The target is a DUF3224 domain-containing protein from Actinomycetes.

Target sequence: MTSHTASFTVQMAPGAPIDGAADRFSLTKTWTGGAEGTSRGTMLTAGDPETGSAGYIASELFEGSLGGRSGTLALQQLGTMMDGAPALQYVIVPGSGTGDLAGTTGTLEIGEIHDDGRHEVRFTLG

Starting minibinder: MEEIAFEVFQEFGSGYSDGDAALIYVGLVRRVRRNYEEFKKRSGVKNLSDEPDREELKKWMREVIREVIAEFEEAKQ

Modelled complex:
């Protein structure tokens, strides 16, 4: 089991609504550290956060290097909040890797989020 | 209105995960939309078809997003 620590900053923008989602956002992330590169993707939300219960899914394509191996990976999130209690699954989509990242699987955990917008992330591979 | 809401969101969203930031933005827009006609009356807009002053609207949206964030943080407790 291999672990890499990285950070990202993210730029989000709302987009046109689509069927099946309350709201849609584009995501662009810049990754540094154990993952270097960019990811781009879309987040879809559901529910009303004012009720304390809502959720979101996202899919991103990462392009760059992870632990010195270069290529692309698809990353996906499923997040929920129930009565204010958050839960998040953030994964490397199996089979999505290209180049030196072919065959890469694992999970991501978001740690500290700094005031300057950096999100600390631990990749756990395998 | 969405343009101004997005500007206000960008001021406040950097300290959150992308999912939490999205939910905060949804909360801002929904609360603004729900209370917009009352805001126009309070702000002195004389014709109901007129738009309020951009800076006054942005100031109000900052108040709204602070409320949304406070409730979001309270719910996480």
């Amino acid at each position: 089991m291999t672990s890499h620590t990285a950070s990202f900053t993210v730029q989000m923008a709302p987009g046109a609504p689509i069927d099946g989602a309350a709201d849609r956002f584009s995501l662009t992330k810049t990754w540094t550290g154990g993952a270097e590169g960019t990811s781009r993707g879309t987040m879809l939300t559901a529910g009303d956060p004012e009720t304390g219960s809502a959720g979101y899914i996202a899919s991103e394509l990462f392009e760059g290097s992870l632990g010195g191996r270069s290529g692309t990976l698809a990353l996906q999130q499923l997040g929920t909040m129930m009565d204010g209690a958050p839960a998040l699954q953030y994964v490397i989509v199996p089979g999505s890797g290209t180049g030196d990242l072919a065959g890469t699987t694992g999970t991501l955990e978001i740690g500290e989020i700094h005031d300057d917008g950096r999100h600390e992330v631990r990749f756990t591979l395998g | 209105m969405e343009e101004i809401a997005f500007e206000v969101f960008q001021e406040f969203g950097s300290g959150y995960s992308d999912g939490d930031a999205a939910l905060i933005y949804v909360g801002l827009v929904r609360r603004v939309r729900r209370n917009y006609e009352e805001f126009k009356k309070r702000s002195g807009v004389k014709n109901l078809s007129d738009e309020p002053d951009r800076e006054e609207l942005k100031k109000w949206m900052r108040e709204v997003i602070r409320e949304v964030i406070a409730e979001f943080e309270e719910a996480k407790q």

All structures and binding outcomes here are computed predictions, not measurements.

## Design 1: R30W

The binder's Arg30, on helix 2, forms a salt bridge with target Asp48 and a hydrogen bond to the backbone of Gly47. What does R30W do?

Prediction: It ranks far worse than the start. The tryptophan cannot be placed reliably, so its contacts are unknown. A bulky, neutral ring is probably a poor partner for Asp48.

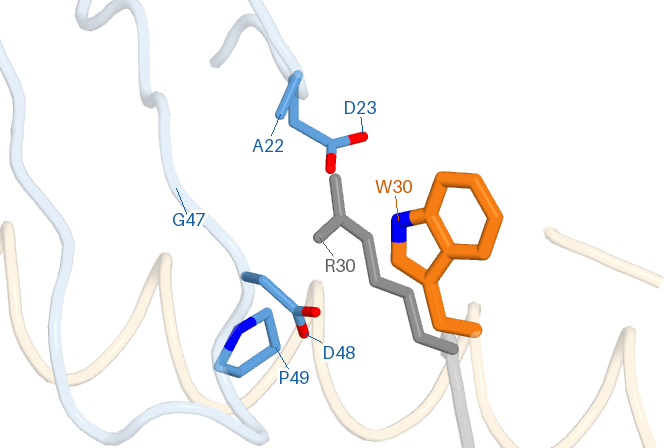
R30W near target Gly47, Asp48 and Pro49, with the old side chain gray, the new one orange and target residues blue. These views use one predicted model apiece and draw its polar contacts as dashes; only those that persist from model to model count as bonds in the text.

## Design 2: A22S

On the same helix, binder Ala22 rests against target Phe25. How does adding a hydroxyl through A22S compare with the start?

Prediction: The substitution is expected to hurt and is dropped. The serine's placement is uncertain, but a polar group may be costly to bury against a phenyl ring.

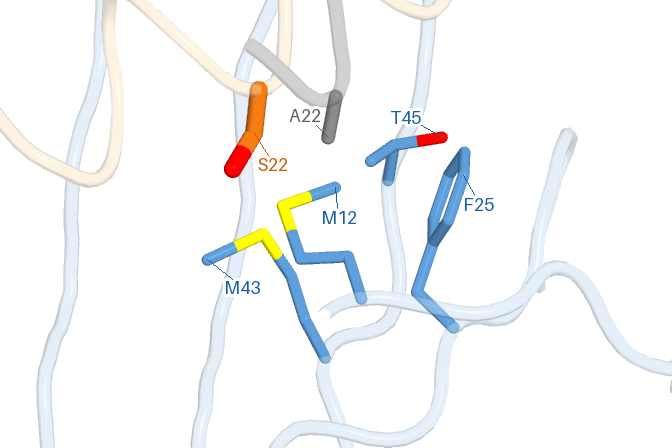
A22S beside target Met12, Phe25, Met43 and Thr45.

## Design 3: D18E/G27L

In helix 2, binder Asp18 touches target Met12 and Met43, pairs with Lys29 and hydrogen-bonds to Gln77, close to the like-charged Glu60. Binder Gly27 only grazes target Pro49 and Glu50. What follows from D18E/G27L?

Prediction: The pair ranks better than the start and becomes the best design so far. Glu18 keeps the links to target Lys29 and Gln77, while Leu27 lies against target Pro49 and Glu50. Binder Ser14 gains a hydrogen bond to the target, and binder Tyr16 and Arg30 lose theirs. Leucine's added surface or glutamate's reach could explain the gain, but neither is tested alone.

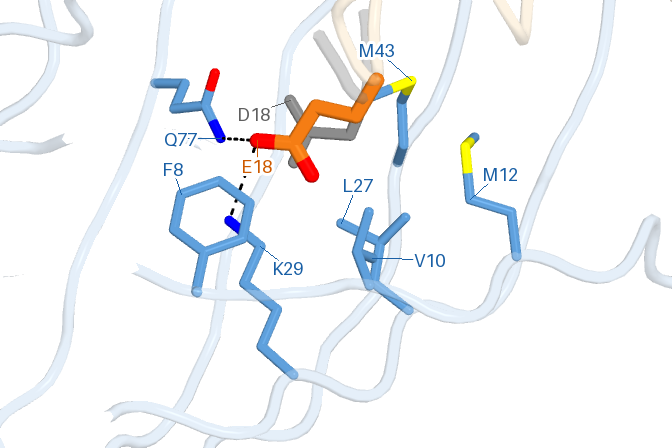
D18E among target Lys29, Met43 and Gln77.

## Design 4: F6M/G15N

Binder Phe6, on helix 1, covers target Met12, Ala13 and Pro14. In the following loop, binder Gly15 skims target Ile113, His114 and Asp115. Does F6M/G15N help or hurt?

Prediction: It is expected to hurt relative to design 3. Met6 reaches only target Pro14, and Asn15 adds no firm contact. Losing the ring's coverage is a plausible cause, though the loop change may contribute.

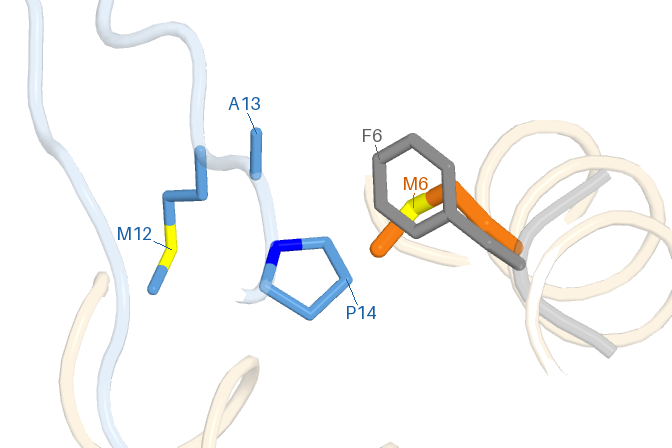
F6M next to target Met12, Ala13 and Pro14.

## Design 5: S14R/R34K

Ser14 in the binder's loop hydrogen-bonds to the target backbone at Asp115 and Gly117, while Arg34 on helix 2 pairs with target Glu50. Where does S14R/R34K rank?

Prediction: It ranks about level with design 3, which stays. Arg14 bonds to the backbone of target Asp116 instead, and Lys34 finds no lasting partner. The original contacts seem dispensable, unless opposing effects cancel.

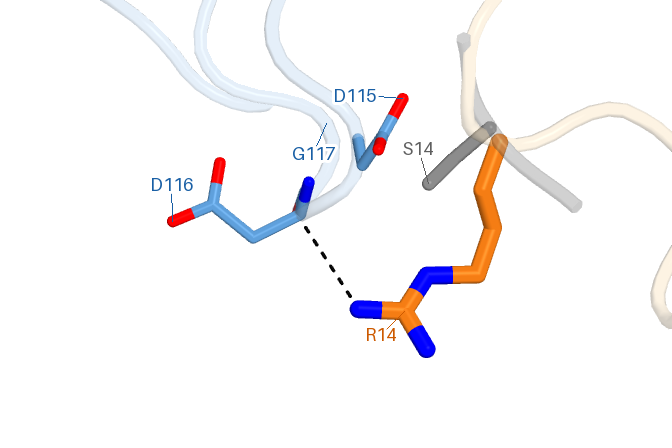
S14R by target Asp115, Asp116 and Gly117.

## Design 6: S14A

What if S14A simply removes the hydroxyl from binder Ser14, the partner of target Asp115 and Gly117?

Prediction: The substitution is predicted to be harmless, but is not kept. Ala14 hardly reaches target Asp115, while binder Arg30 regains its bond to target Gly47. The serine's hydrogen bonds may be worth little because water can replace them.

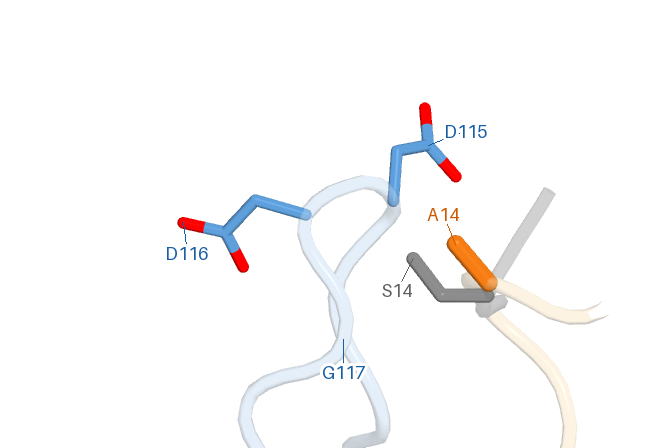
S14A alongside target Asp115, Asp116 and Gly117.

## Design 7: E18Y/V26R

Binder Glu18 engages target Lys29, Met43 and Gln77, and binder Val26, two turns along, touches target Asp23, Phe25 and Pro49. How do the larger side chains of E18Y/V26R fare?

Prediction: They rank worse than design 3. Tyr18 contacts a broad patch including target Phe8, Val10 and Tyr56, and hydrogen-bonds to Lys29 and Gln77. Arg26 forms a salt bridge with target Asp23 but leaves Phe25. The lost charge pairing with Lys29, or crowding at either site, may outweigh the added contacts.

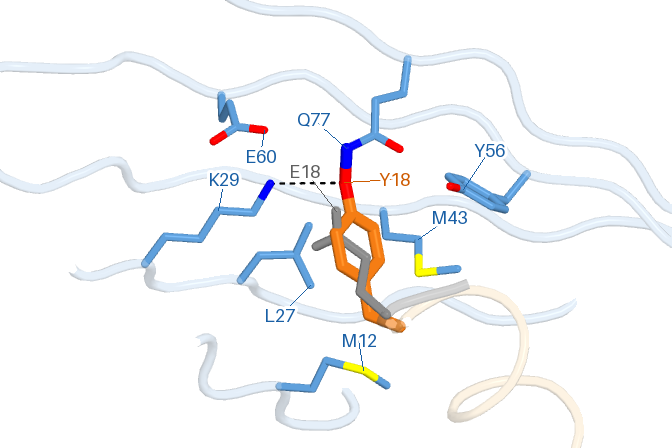
E18Y amid target Lys29, Met43, Tyr56 and Gln77.

## Design 8: L23F

Leu23, on the binder's helix 2, sits against target Pro49 and Ala54. What does an aromatic ring do here, in L23F?

Prediction: It is predicted to be helpful, and joins D18E/G27L in the best design so far. Phe23 keeps those contacts and extends to target Thr45, Gly55 and Met81, while binder Glu18 shifts from target Met43 to Phe8. The ring probably fills this largely nonpolar patch more completely.

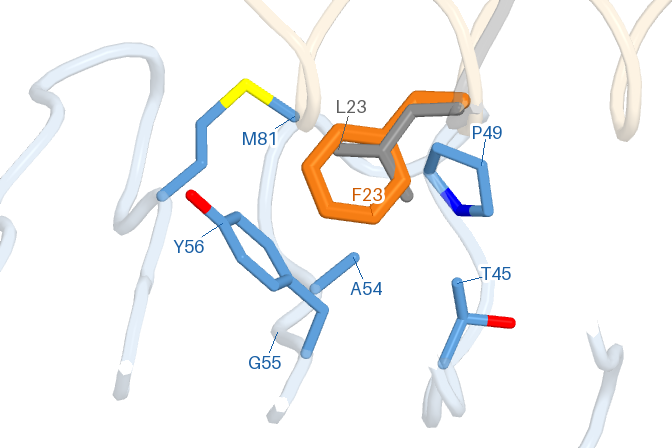
L23F with target Thr45, Pro49, Ala54, Gly55 and Met81.

## Design 9: G15S

Binder Gly15 makes only glancing contact with the target around Asp115. Does giving this loop residue a side chain, through G15S, matter?

Prediction: The design ranks about the same as design 8 and is set aside. Ser15 settles against target Asp115, while binder Arg31 loses its salt bridge to target Glu50. These changes may be minor or may offset each other.

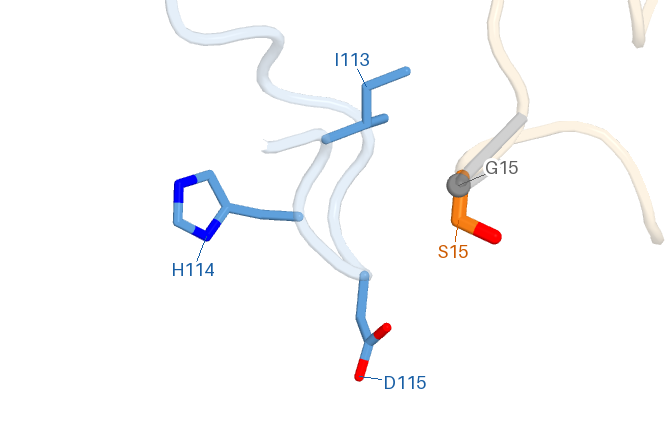
G15S near target Ile113, His114 and Asp115.

## Design 10: F6D

Binder Phe6 still lies across target Met12, Ala13 and Pro14. What is the effect of F6D?

Prediction: This substitution is predicted to be harmful relative to design 8. Asp6 merely brushes target Met12 and Pro14. Together with the earlier methionine variant, this suggests that the nonpolar stretch prefers a broad hydrophobic ring.

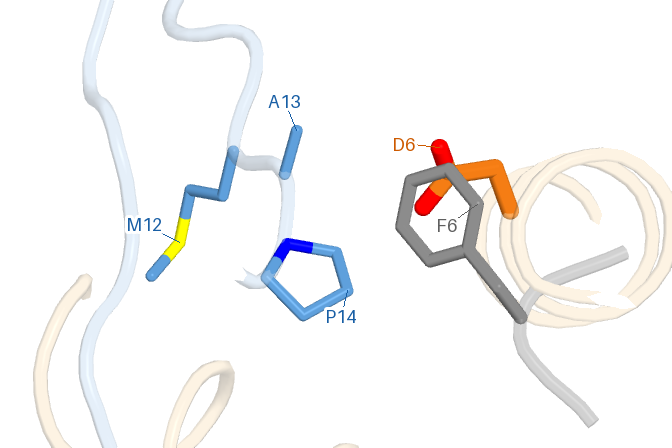
F6D beside target Met12, Ala13 and Pro14.

## Design 11: R31K

Arg31, on the binder's helix 2, forms a salt bridge with target Glu50. What happens when R31K keeps the charge but changes its shape?

Prediction: It is expected to be harmless, and design 8 stays. Lys31 holds no stable target contact, and binder Ser14 and Val26 lose touch with target Asp115 and Pro49, respectively. The salt bridge appears to contribute little.

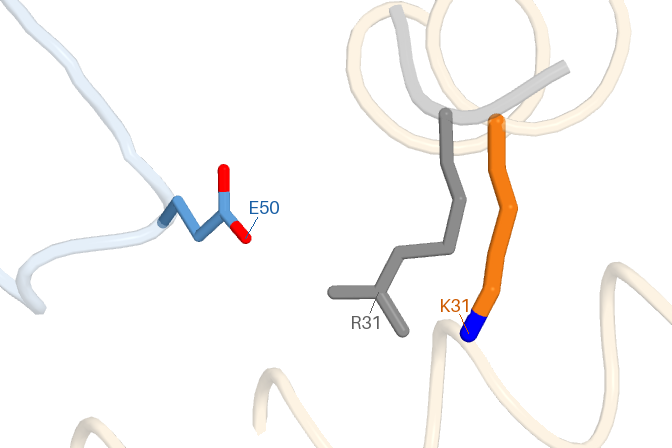
R31K and target Glu50.

## Design 12: R34E

One turn along, binder Arg34 also pairs with target Glu50. How does reversing its charge with R34E turn out?

Prediction: It ranks roughly even with design 8 and is not adopted. Glu34 has no persistent partner, and binder Arg30 replaces Arg31 in pairing with target Glu50. Neighbouring arginines may be able to cover for one another.

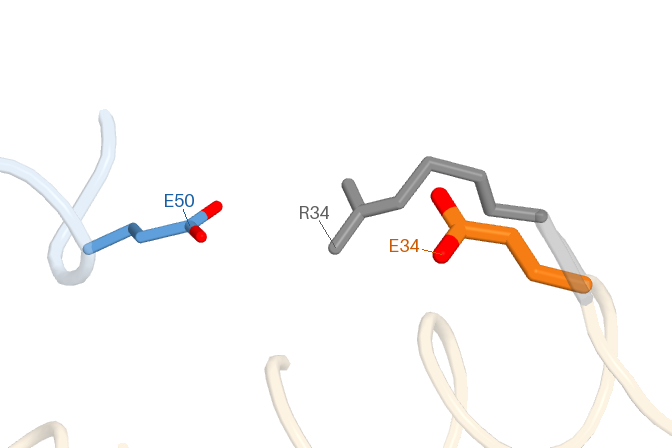
R34E and target Glu50.

## Design 13: E18L/Y25H

Binder Glu18 touches target Phe8 and bonds with Lys29 and Gln77. On the same helix, binder Tyr25 leans on target Pro14 and Phe25. What comes of E18L/Y25H?

Prediction: The pair ranks worse than design 8. Leu18 makes only faint contacts, and His25 keeps target Phe25 but trades Pro14 for Met12. Leucine's inability to make the polar links is a likely cause, although the histidine's share cannot be separated.

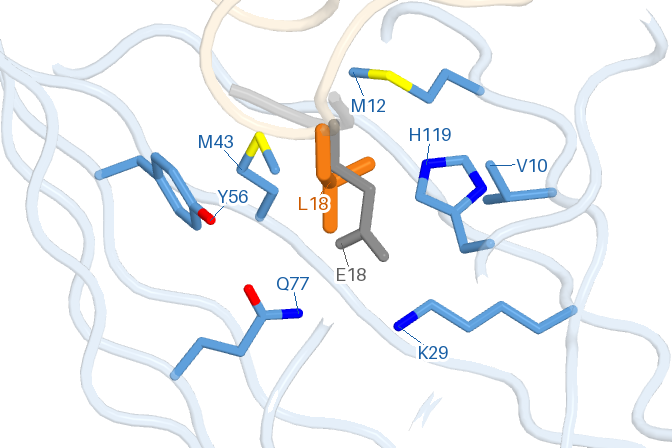
E18L among target Met12, Lys29, Met43 and Gln77.

## Design 14: E37P

Binder Glu37 lies farther along helix 2, with no lasting target contact. What does E37P do?

Prediction: It is predicted to be harmless, though not carried forward. Pro37 does not engage the target either. Proline usually disturbs helices, so its tolerance here may reflect distance from the interface.

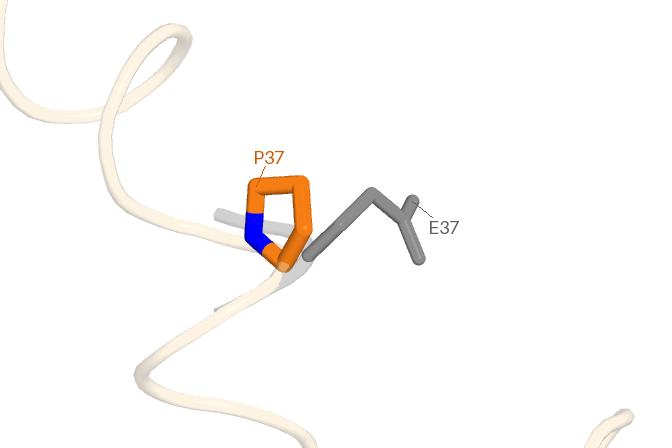
E37P, with no target residue close enough to draw.

## Design 15: A75V

Ala75, on the binder's helix 3, lightly meets target Gly52, Asp83 and Gly84. Where does the bulkier A75V land?

Prediction: It ranks about equal to design 8, which remains the best design so far. Val75 rests on target Gly52, and binder Ser14 loses its bond to target Asp115. A small contact at the rim probably adds little.

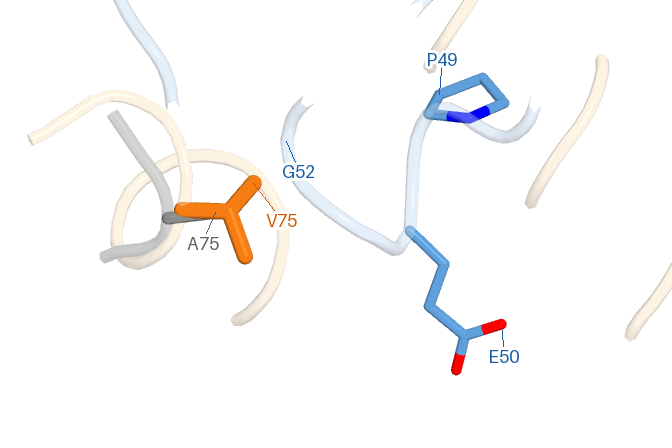
A75V near target Pro49, Glu50 and Gly52.

## Design 16: L28Y

Binder Leu28, on helix 2, has no regular contact with the target. How does L28Y compare?

Prediction: It ranks better than design 8 and is kept. Tyr28 makes no steady target contact either. Binder Arg30 takes over target Glu50 from binder Arg31, and binder Ser14 loses its bond to target Asp115. The same shifts accompany R34E without benefit, so the contacts do not explain this gain.

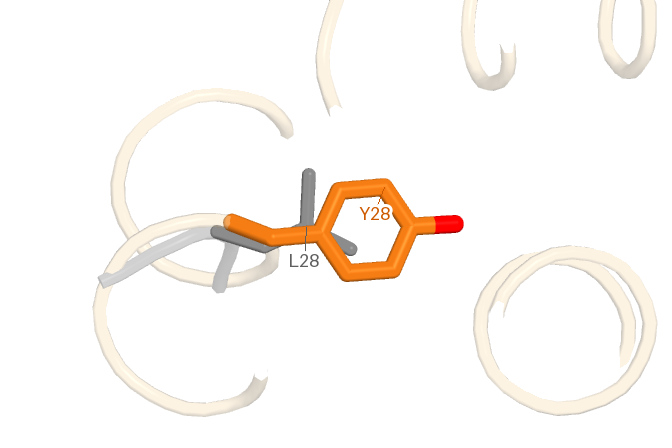
L28Y, with no target residue near enough to show.

## What the predictions favor

The overall best design carries D18E/L23F/G27L/L28Y. It ranks far better than the start, and its interface is predicted with confidence.

Final sequence: MEEIAFEVFQEFGSGYSEGDAAFIYVLYVRRVRRNYEEFKKRSGVKNLSDEPDREELKKWMREVIREVIAEFEEAKQ

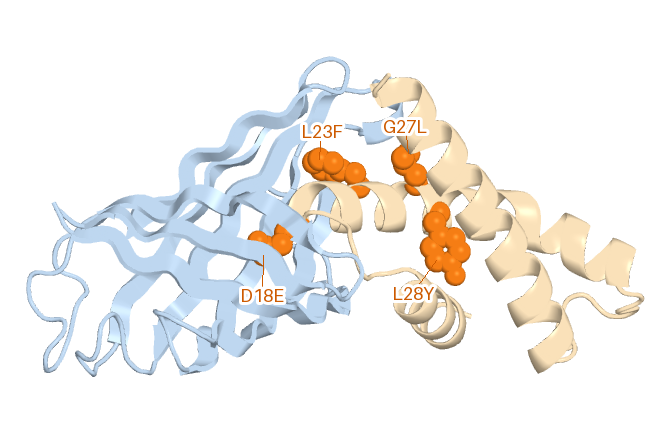
The final complex, with the target pale blue, the binder pale orange and the side chains of D18E/L23F/G27L/L28Y as orange spheres.

The predictions favor a binder whose helix 2 presents a nonpolar face between two charges. At one end, an acidic residue at position 18 meets target Lys29 and Gln77. At the other, Arg30 pairs with target Asp48 and Glu50. Between them, small Ala22 fits against target Phe25, aromatic Phe23 spans the target patch around Pro49 and Met81, and binder Tyr25, Val26 and Leu27 complete the face. From the other helices, binder Phe6 covers target Met12 to Pro14, and binder Phe72, never varied, touches target Met81. Tyrosine is favored at binder position 28 for unclear reasons, while positions 14, 15, 31, 34, 37 and 75 tolerate the substitutions tried.

The predictions argue against tryptophan at binder position 30, serine at 22 and aspartate at 6. They also disfavor giving up the acid at 18, although that position, like 25, 26 and 27, is only ever changed alongside another.